Nanobody variants against a GIY-YIG nuclease family protein

The target, a GIY-YIG nuclease family protein: MERGGCIYIMSNYQRTTLYIGVTSDLRGRIYEHQNKVYPKSFTSKYNLTLCVYYEVYTSIEEAIDREKQLKKME

The starting nanobody: QVQLQESGGGLVQAGGSLRLSCTTSGFVDSILLMSWFRQAPGEEREFVGRIFIIIDAPRYADSVKGRFTISRDNAKNTFYLQMNSLKTEDTAVYYCAARLPFSPNAYWGQGTQVTVSS

A model of the two together, with the target as the first chain:
Amino acid sequence: MERGGCIYIMSNYQRTTLYIGVTSDLRGRIYEHQNKVYPKSFTSKYNLTLCVYYEVYTSIEEAIDREKQLKKME
Amino acid sequence: QVQLQESGGGLVQAGGSLRLSCTTSGFVDSILLMSWFRQAPGEEREFVGRIFIIIDAPRYADSVKGRFTISRDNAKNTFYLQMNSLKTEDTAVYYCAARLPFSPNAYWGQGTQVTVSS
């Protein structure tokens, strides 16, 4: 059974730093960022605990493509 | 119909400054992401910088960091690219581009010429 996918954006409180991610489990992934489950990660290092944006897709592949679109305008 | 229009280009001496504007119209929903790109003759289009509407955290290409600043005026539906300490290698046509929520499309302006003379 395939789950869908999401792109999402995390930010610090001051909204001066962002992280763009993709996941099949948005609630779980936000929890991990907020609780610094991976203490060496970018989001833990820069205290990016606010989920300020997300988009839901029917497949993880669509979400991955969307993430690339947003990151490639970098 | 969604439209982007750049303005403010022109001829400027190296070391000078110029502010480009990108005026948006025809958007029913909010823009998610606004980017600036540039293209010099015979070269591929190069990323300059971008800003997400929801976050005041612009990001810039290494070649322009510290010299260029993106800002916006929501009341005028306009994004700006402030270009300082201009170099001859900054000579290009500058484009603004927008992406909307949930849409795979990018919307492009027609471009504005910036020429930096030595």

Every structure and binding outcome here is computed, and none is measured.

1. Problem: With the starting nanobody as the template, what follows from D to E at position 56 and S to Y at position 103? Solution: Predicted affinity is about the same, so the template stays. In CDR2, E56 forms a backbone-to-backbone hydrogen bond with target R15, which D56 only grazes. In CDR3, Y103 keeps the backbone hydrogen bond to target R66.

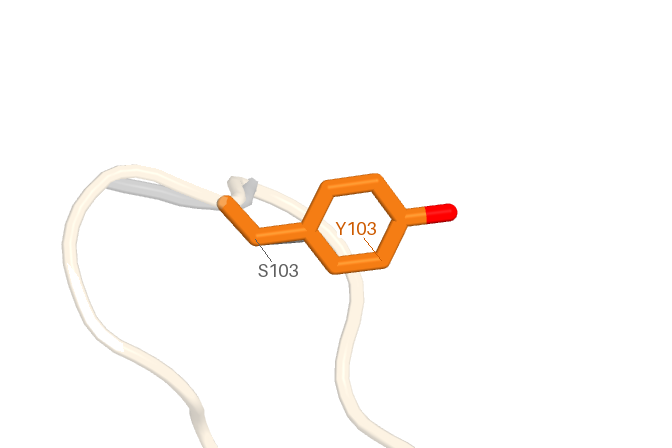
S to Y at position 103, with the old side chain gray and the new one orange; target residues, blue in close-ups, are too distant to appear here. In every panel, a dashed line is a polar contact in that particular model; a bond that most other predictions lack is treated as absent in the text.

2. Problem: How does the binder fare with L to W at position 32 and R to I at position 50? Solution: Predicted affinity falls sharply. In the template, L32 of CDR1 rests against target Y53 and L70, while R50 of CDR2 brushes target L18 and M73. The candidate cannot be placed reliably on the target, so its contacts are unknown and either mutation could be responsible.

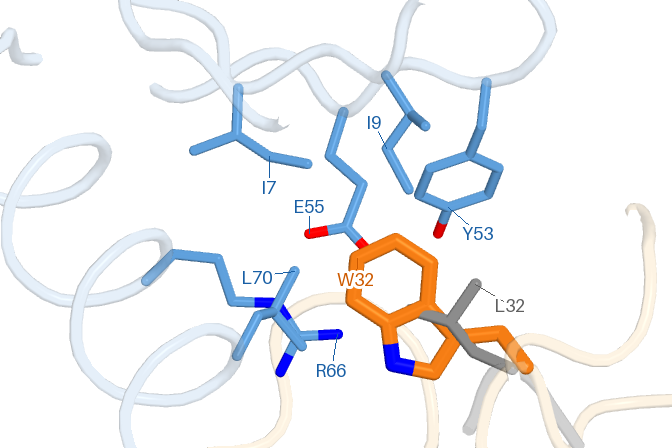
L to W at position 32, overlaid on the template's pose near target Y53 and L70.

3. Problem: What does A to V at position 97 do? Solution: It is predicted to boost binding, and this candidate becomes the template. A97 in CDR3 has no steady partner, whereas valine reaches target M73, probably giving that greasy side chain a snugger hydrophobic seat. Binder R50 also gains packing and a salt bridge with target E74.

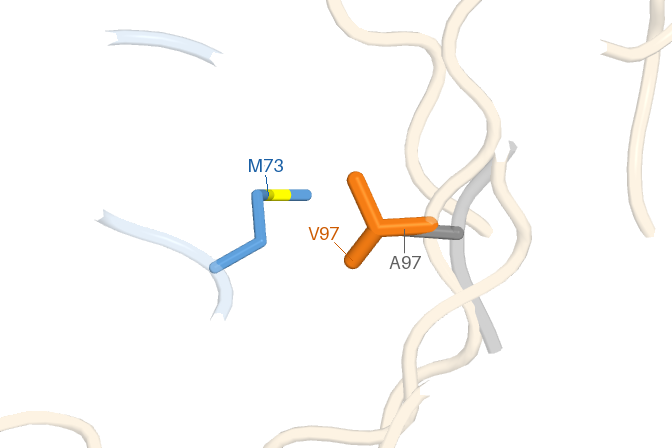
A to V at position 97, beside target M73.

4. Problem: Where does A to L at position 57 leave the design? Solution: It ranks lower, and alanine stays. A57 in CDR2 lies against target T16, and leucine extends that contact to T17 and L18. The larger side chain may fit this stretch awkwardly, although the contacts alone do not explain the loss.

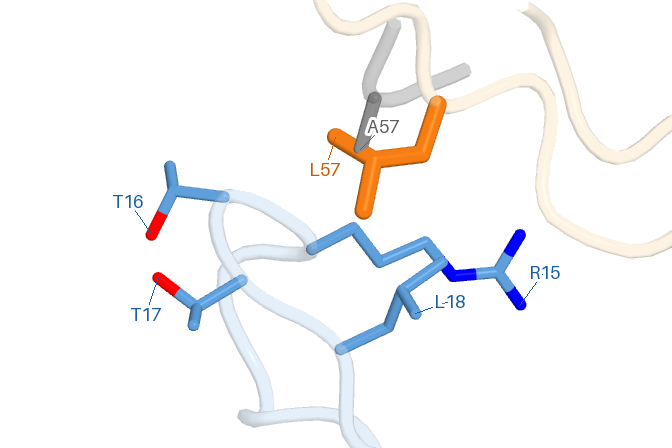
A to L at position 57, with target R15, T16, T17 and L18.

5. Problem: What comes of D to W at position 56 with S to D at position 103? Solution: Predicted affinity rises, and both mutations enter the template. W56 still only skims target R15, and D103 retains the backbone hydrogen bond to target R66. Binder I54 gains a backbone hydrogen bond to target R15, while binder F47 and R50 lose their hold on target E74. A negative charge near target R66 plausibly helps, but neither mutation is tested alone.

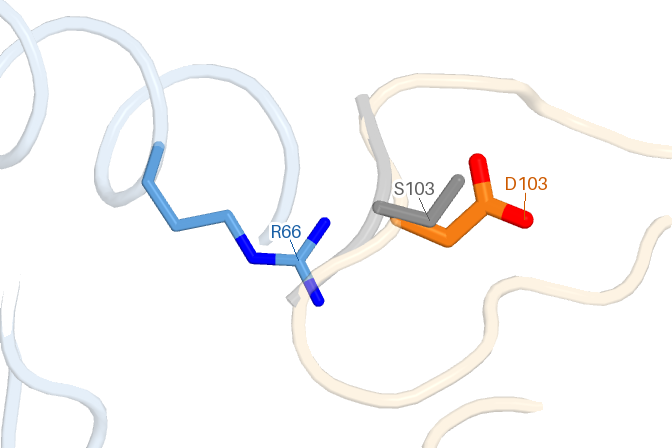
S to D at position 103, next to target R66.

6. Problem: What is the effect of A to G at position 106? Solution: It is predicted to diminish binding and is dropped. Neither residue touches the target consistently, so contacts offer no explanation. Glycine may make CDR3 more flexible and harder to hold in its bound shape.

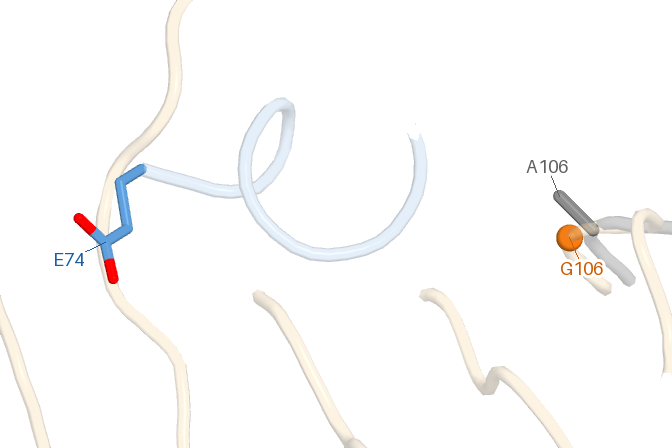
A to G at position 106, shown with target E74.

7. Problem: How does L to M at position 100 compare? Solution: It ranks about level with the template, which keeps leucine. Both residues hydrogen-bond to target R66 through their backbone, which may be why exchanging one hydrophobic side chain for another matters little.

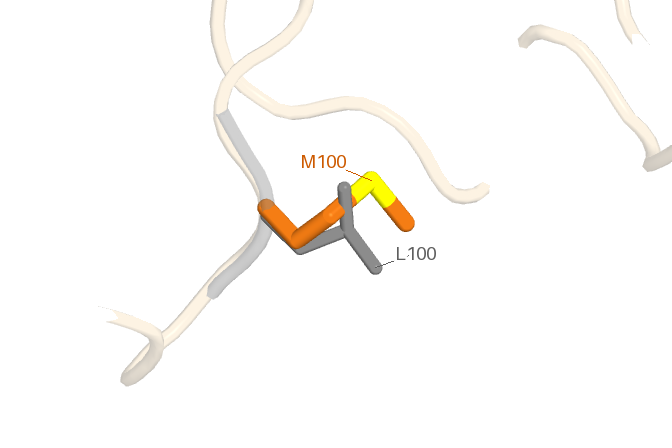
L to M at position 100, with no target residue near enough to draw.

8. Problem: What happens with I to V at position 54, R to A at position 99 and P to V at position 101? Solution: Predicted affinity is lower, and none is kept. V54 still touches target Y53 but loses target V52 and the backbone hydrogen bond to R15. Binder position 99 trades target Q69 for M73, and V101 settles against target Y53. Elsewhere, the binder gains contacts with target M73 and E74 and loses one with T16. The loss cannot be assigned to one mutation.

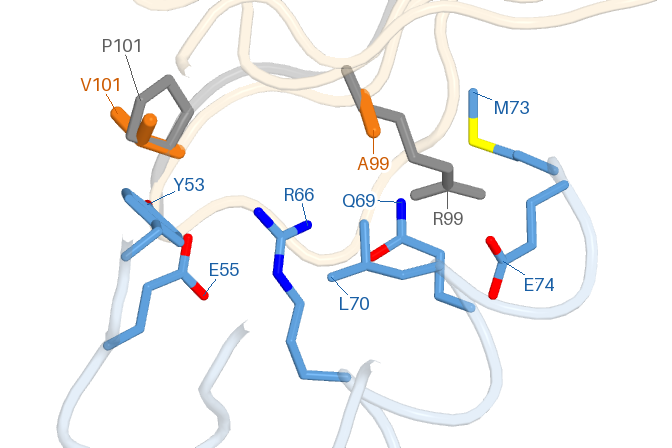
R to A at position 99 and P to V at position 101, among target Y53, R66, Q69 and M73.

9. Problem: How does the design respond to P to T at position 104? Solution: Predicted affinity falls, so proline remains. P104 hardly meets target R66 and Q69, whereas the T104 backbone and binder R99 both gain hydrogen bonds to target Q69. Binder I54, meanwhile, parts from target V52. Proline's rigidity may be worth more to CDR3 than the added bonds.

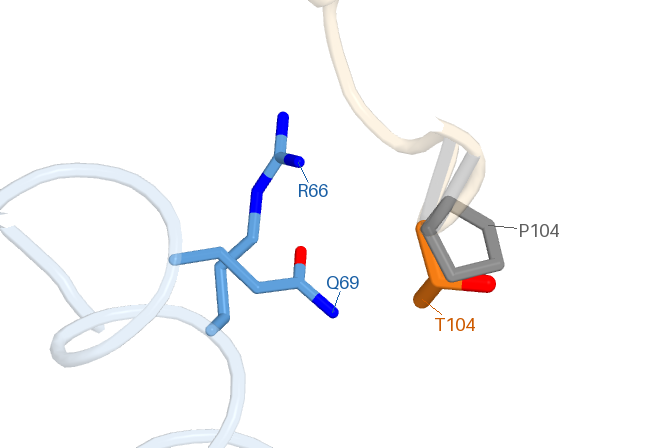
P to T at position 104, near target R66 and Q69.

10. Problem: What results from A to L at position 57, R to A at position 99 and F to L at position 102? Solution: The candidate ranks lower and is set aside. L57 adds target L18 to its contacts with T16 and T17, A99 exchanges target Q69 for M73, and L102 preserves both packing and the backbone hydrogen bond with target E55. Binder I54 loses its bond to target R15. L57 is unfavorable alone in candidate 4 and may contribute here.

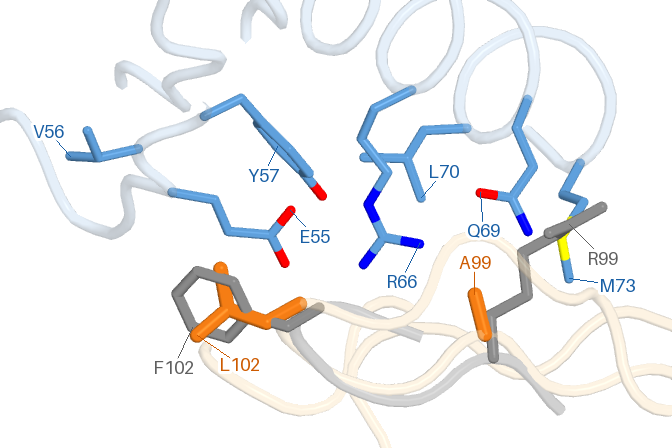
F to L at position 102 and R to A at position 99, with target E55, R66, Q69 and M73.

11. Problem: What does A to Y at position 57 bring? Solution: Predicted affinity is lower, leaving the template unchanged. Tyrosine reaches target L18 as well as alanine's partners, T16 and T17. Binder R50 gains hydrogen bonds to the backbone of target L70 and K71, but binder I54 loses target R15 and V52, suggesting that the bulky ring shifts CDR2.

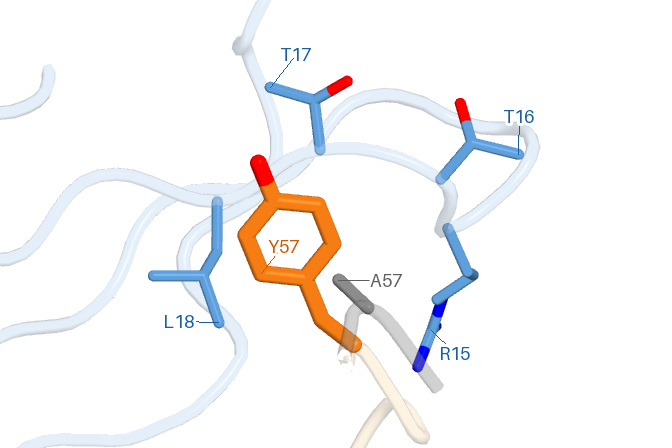
A to Y at position 57, alongside target R15 through L18.

12. Problem: How does F to L at position 52 turn out? Solution: It ranks higher and becomes the template. In CDR2, F52 contacts target I9, L18, I20 and L70, while leucine keeps only I9 and L18. Binder I54 and I55 also shed contacts, but binder S35 gains a hydrogen bond to the target M73 backbone, and binder F47 and R50 close onto target E74. A smaller hydrophobic residue may let the nanobody seat better against the end of the target chain.

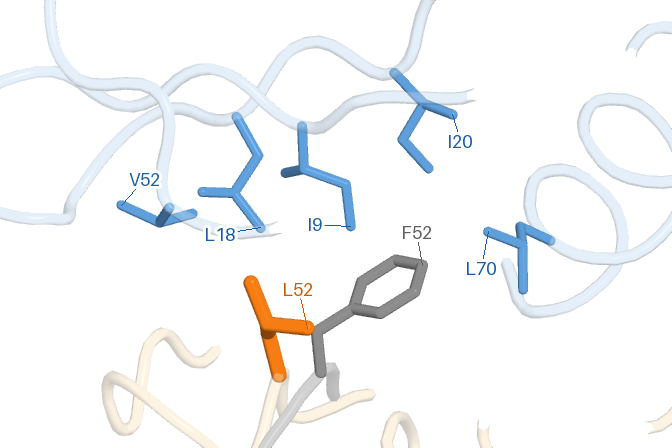
F to L at position 52, amid target I9, L18, I20, V52 and L70.

13. Problem: What follows from S to M at position 35 and F to V at position 102? Solution: The pair ranks far lower, yields no dependable pose and is discarded. In the template, S35 hydrogen-bonds to the target M73 backbone and F102 engages target E55. Methionine lacks serine's hydroxyl and needs more room, a plausible cause, though valine could also disturb CDR3.

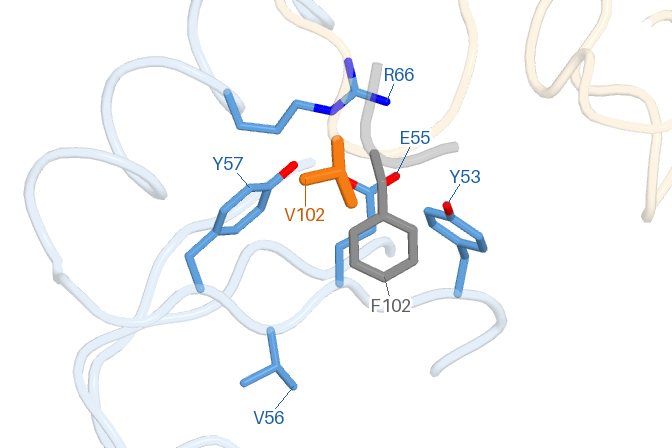
F to V at position 102, superimposed on the template's pose near target Y53, E55 and Y57.

14. Problem: How do A to L at position 57, R to A at position 99 and D to N at position 103 fare together? Solution: They are predicted to diminish binding, so the template stands. L57 adds target T16 and T17 to R15 and L18. A99 keeps target M73 but gives up arginine's packing and hydrogen bond with target Q69. N103 retains the backbone bond to target R66 without offering a negative charge. Any of these changes could contribute.

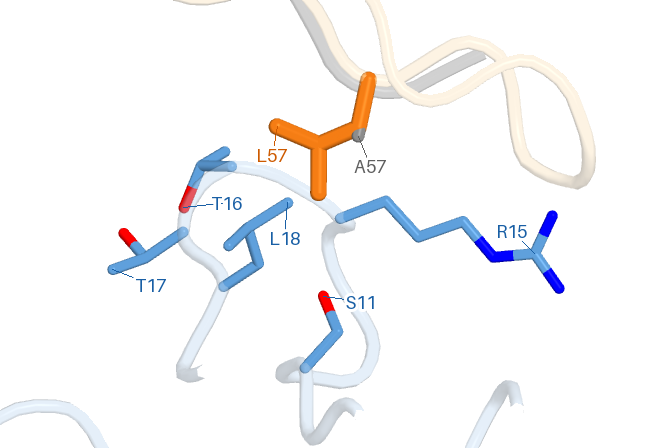
A to L at position 57, with target S11 and R15 through L18.

15. Problem: What about R to F at position 50 with P to T at position 104? Solution: Predicted affinity falls steeply, and neither is retained. No trustworthy pose emerges. Template R50 lies against target L18 and forms a salt bridge with target E74, which phenylalanine cannot do. P104 only skirts target R66 and Q69, but T104 is unfavorable alone, so both mutations may matter.

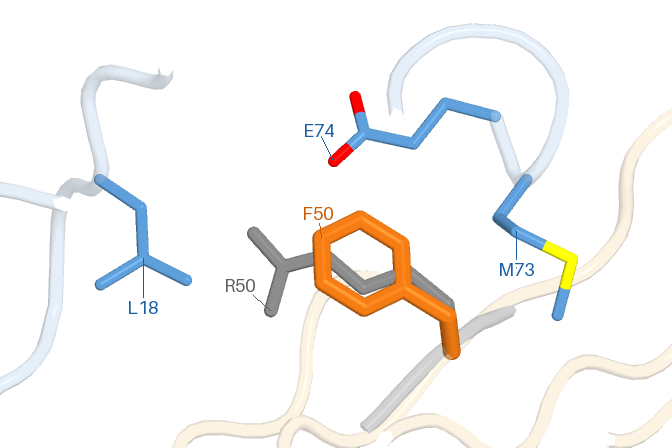
R to F at position 50, laid onto the template's pose beside target L18, M73 and E74.

16. Problem: What comes of I to V at position 53, A to L at position 57 and F to G at position 102? Solution: Predicted affinity is higher, and all three pass into the template. Binder position 53 has no stable target contact before or after. L57 keeps target R15, adds T16 and T17, and leaves L18, which it touches in the earlier leucine candidates. G102 stops packing against target E55 but keeps its backbone hydrogen bond, suggesting that the ring is dispensable. No single mutation can be credited, and leucine's effect may depend on its surroundings.

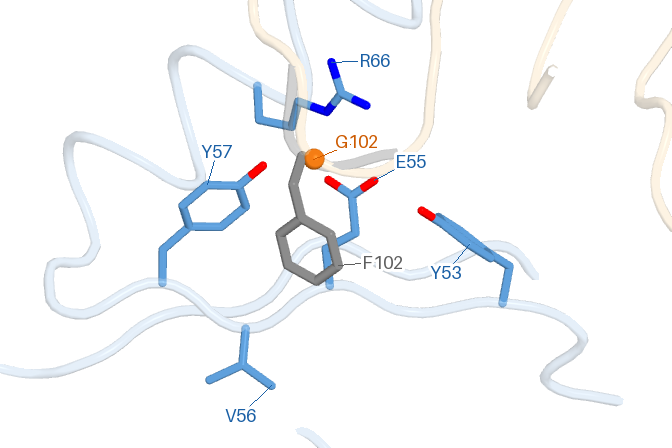
F to G at position 102, near target Y53, E55, Y57 and R66.

17. Problem: What is the effect of R to V at position 99? Solution: The candidate ranks far lower, so arginine stays. Valine still touches target M73 and removes a positive charge close to target R66, but loses arginine's packing against target Q69 and its hydrogen bond to that residue's backbone. Binder F37 also loses target E74. Arginine's reach and bonding apparently outweigh any charge repulsion.

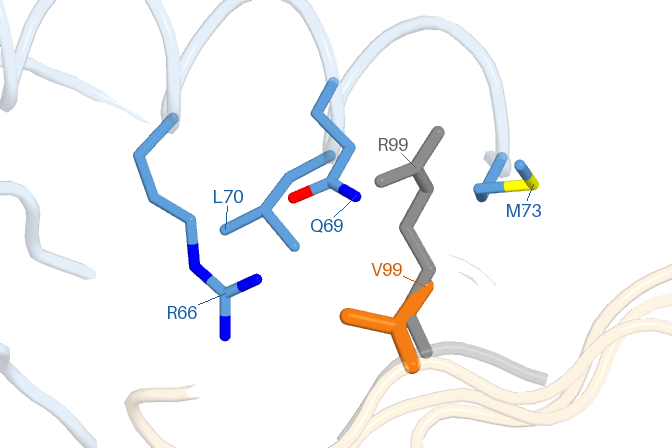
R to V at position 99, with target R66, Q69, L70 and M73.

18. Problem: Where does R to E at position 50 leave the design? Solution: Predicted affinity is far lower, and the template is kept. R50 contacts target L18 and pairs with target E74, whereas the candidate has no reliable placement. Reversing the charge probably turns attraction to that glutamate into repulsion.

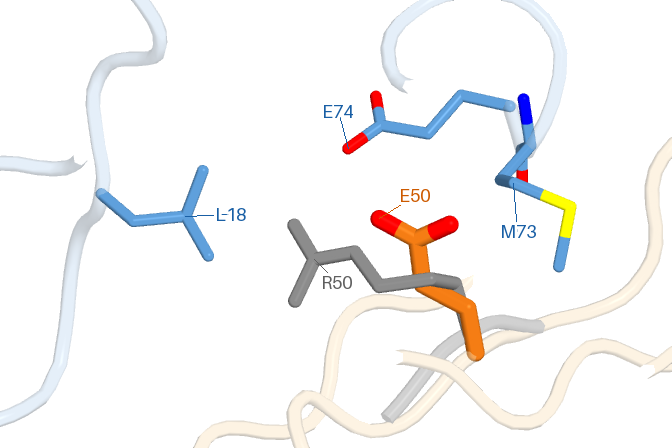
R to E at position 50, overlaid on the template's pose with target L18, M73 and E74.

19. Problem: What happens with R to A at position 99 and P to L at position 104? Solution: Predicted affinity falls, and neither mutation is adopted. L104 packs against target R66, which proline only brushes, and binder N105 gains a backbone hydrogen bond to target Q69. A99 keeps target M73 but loses Q69, and binder F37 loses target E74. Other replacements at each position rank lower alone, so both may share the cost.

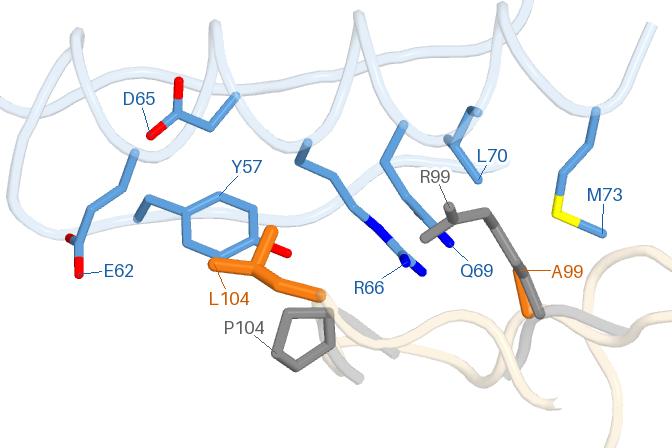
R to A at position 99 and P to L at position 104, among target R66, Q69, L70 and M73.

The best design overall is candidate 16, which ranks far higher than the start: QVQLQESGGGLVQAGGSLRLSCTTSGFVDSILLMSWFRQAPGEEREFVGRILVIIWLPRYADSVKGRFTISRDNAKNTFYLQMNSLKTEDTAVYYCVARLPGDPNAYWGQGTQVTVSS

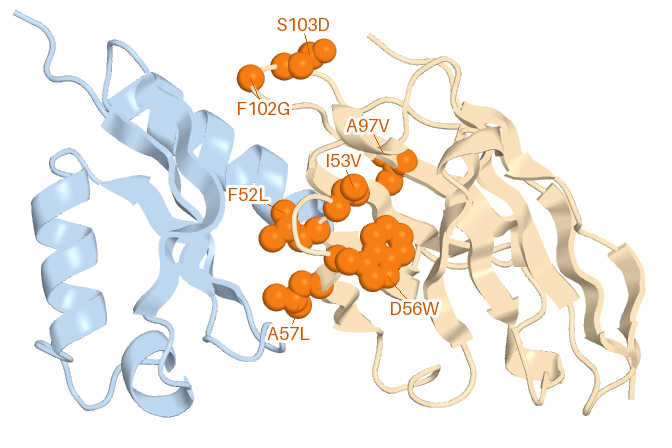
The final complex, with the target pale blue, the binder pale orange and the side chains that differ from the start as orange spheres.

This design carries V53, W56, L57, G102 and D103, which are favored only as parts of combinations, and L52 and V97, each predicted to boost binding alone.

Around target M73 and E74, the predictions favor a hydrophobic cradle edged with positive charge. Binder L33, F37, F47 and V97 surround the methionine, small polar S35 bonds to its backbone, and R50 and R59 form salt bridges with the glutamate. Against target I9 and L18, leucine is preferred to phenylalanine at binder position 52, while binder L32 and I54 cover target Y53.

Along the target helix, the predictions favor long, hydrogen-bonding R99 in the binder, facing target Q69. Binder positions 100, 102 and 103 hold target R66 and E55 through their backbones and accept more varied side chains.

The predictions disfavor replacing binder R50, R99 or P104, and placing glycine at position 106. Extra bulk at binder positions 32 and 35 is suspect, though never tested alone, and enlarging position 57 ranks lower in every setting but one.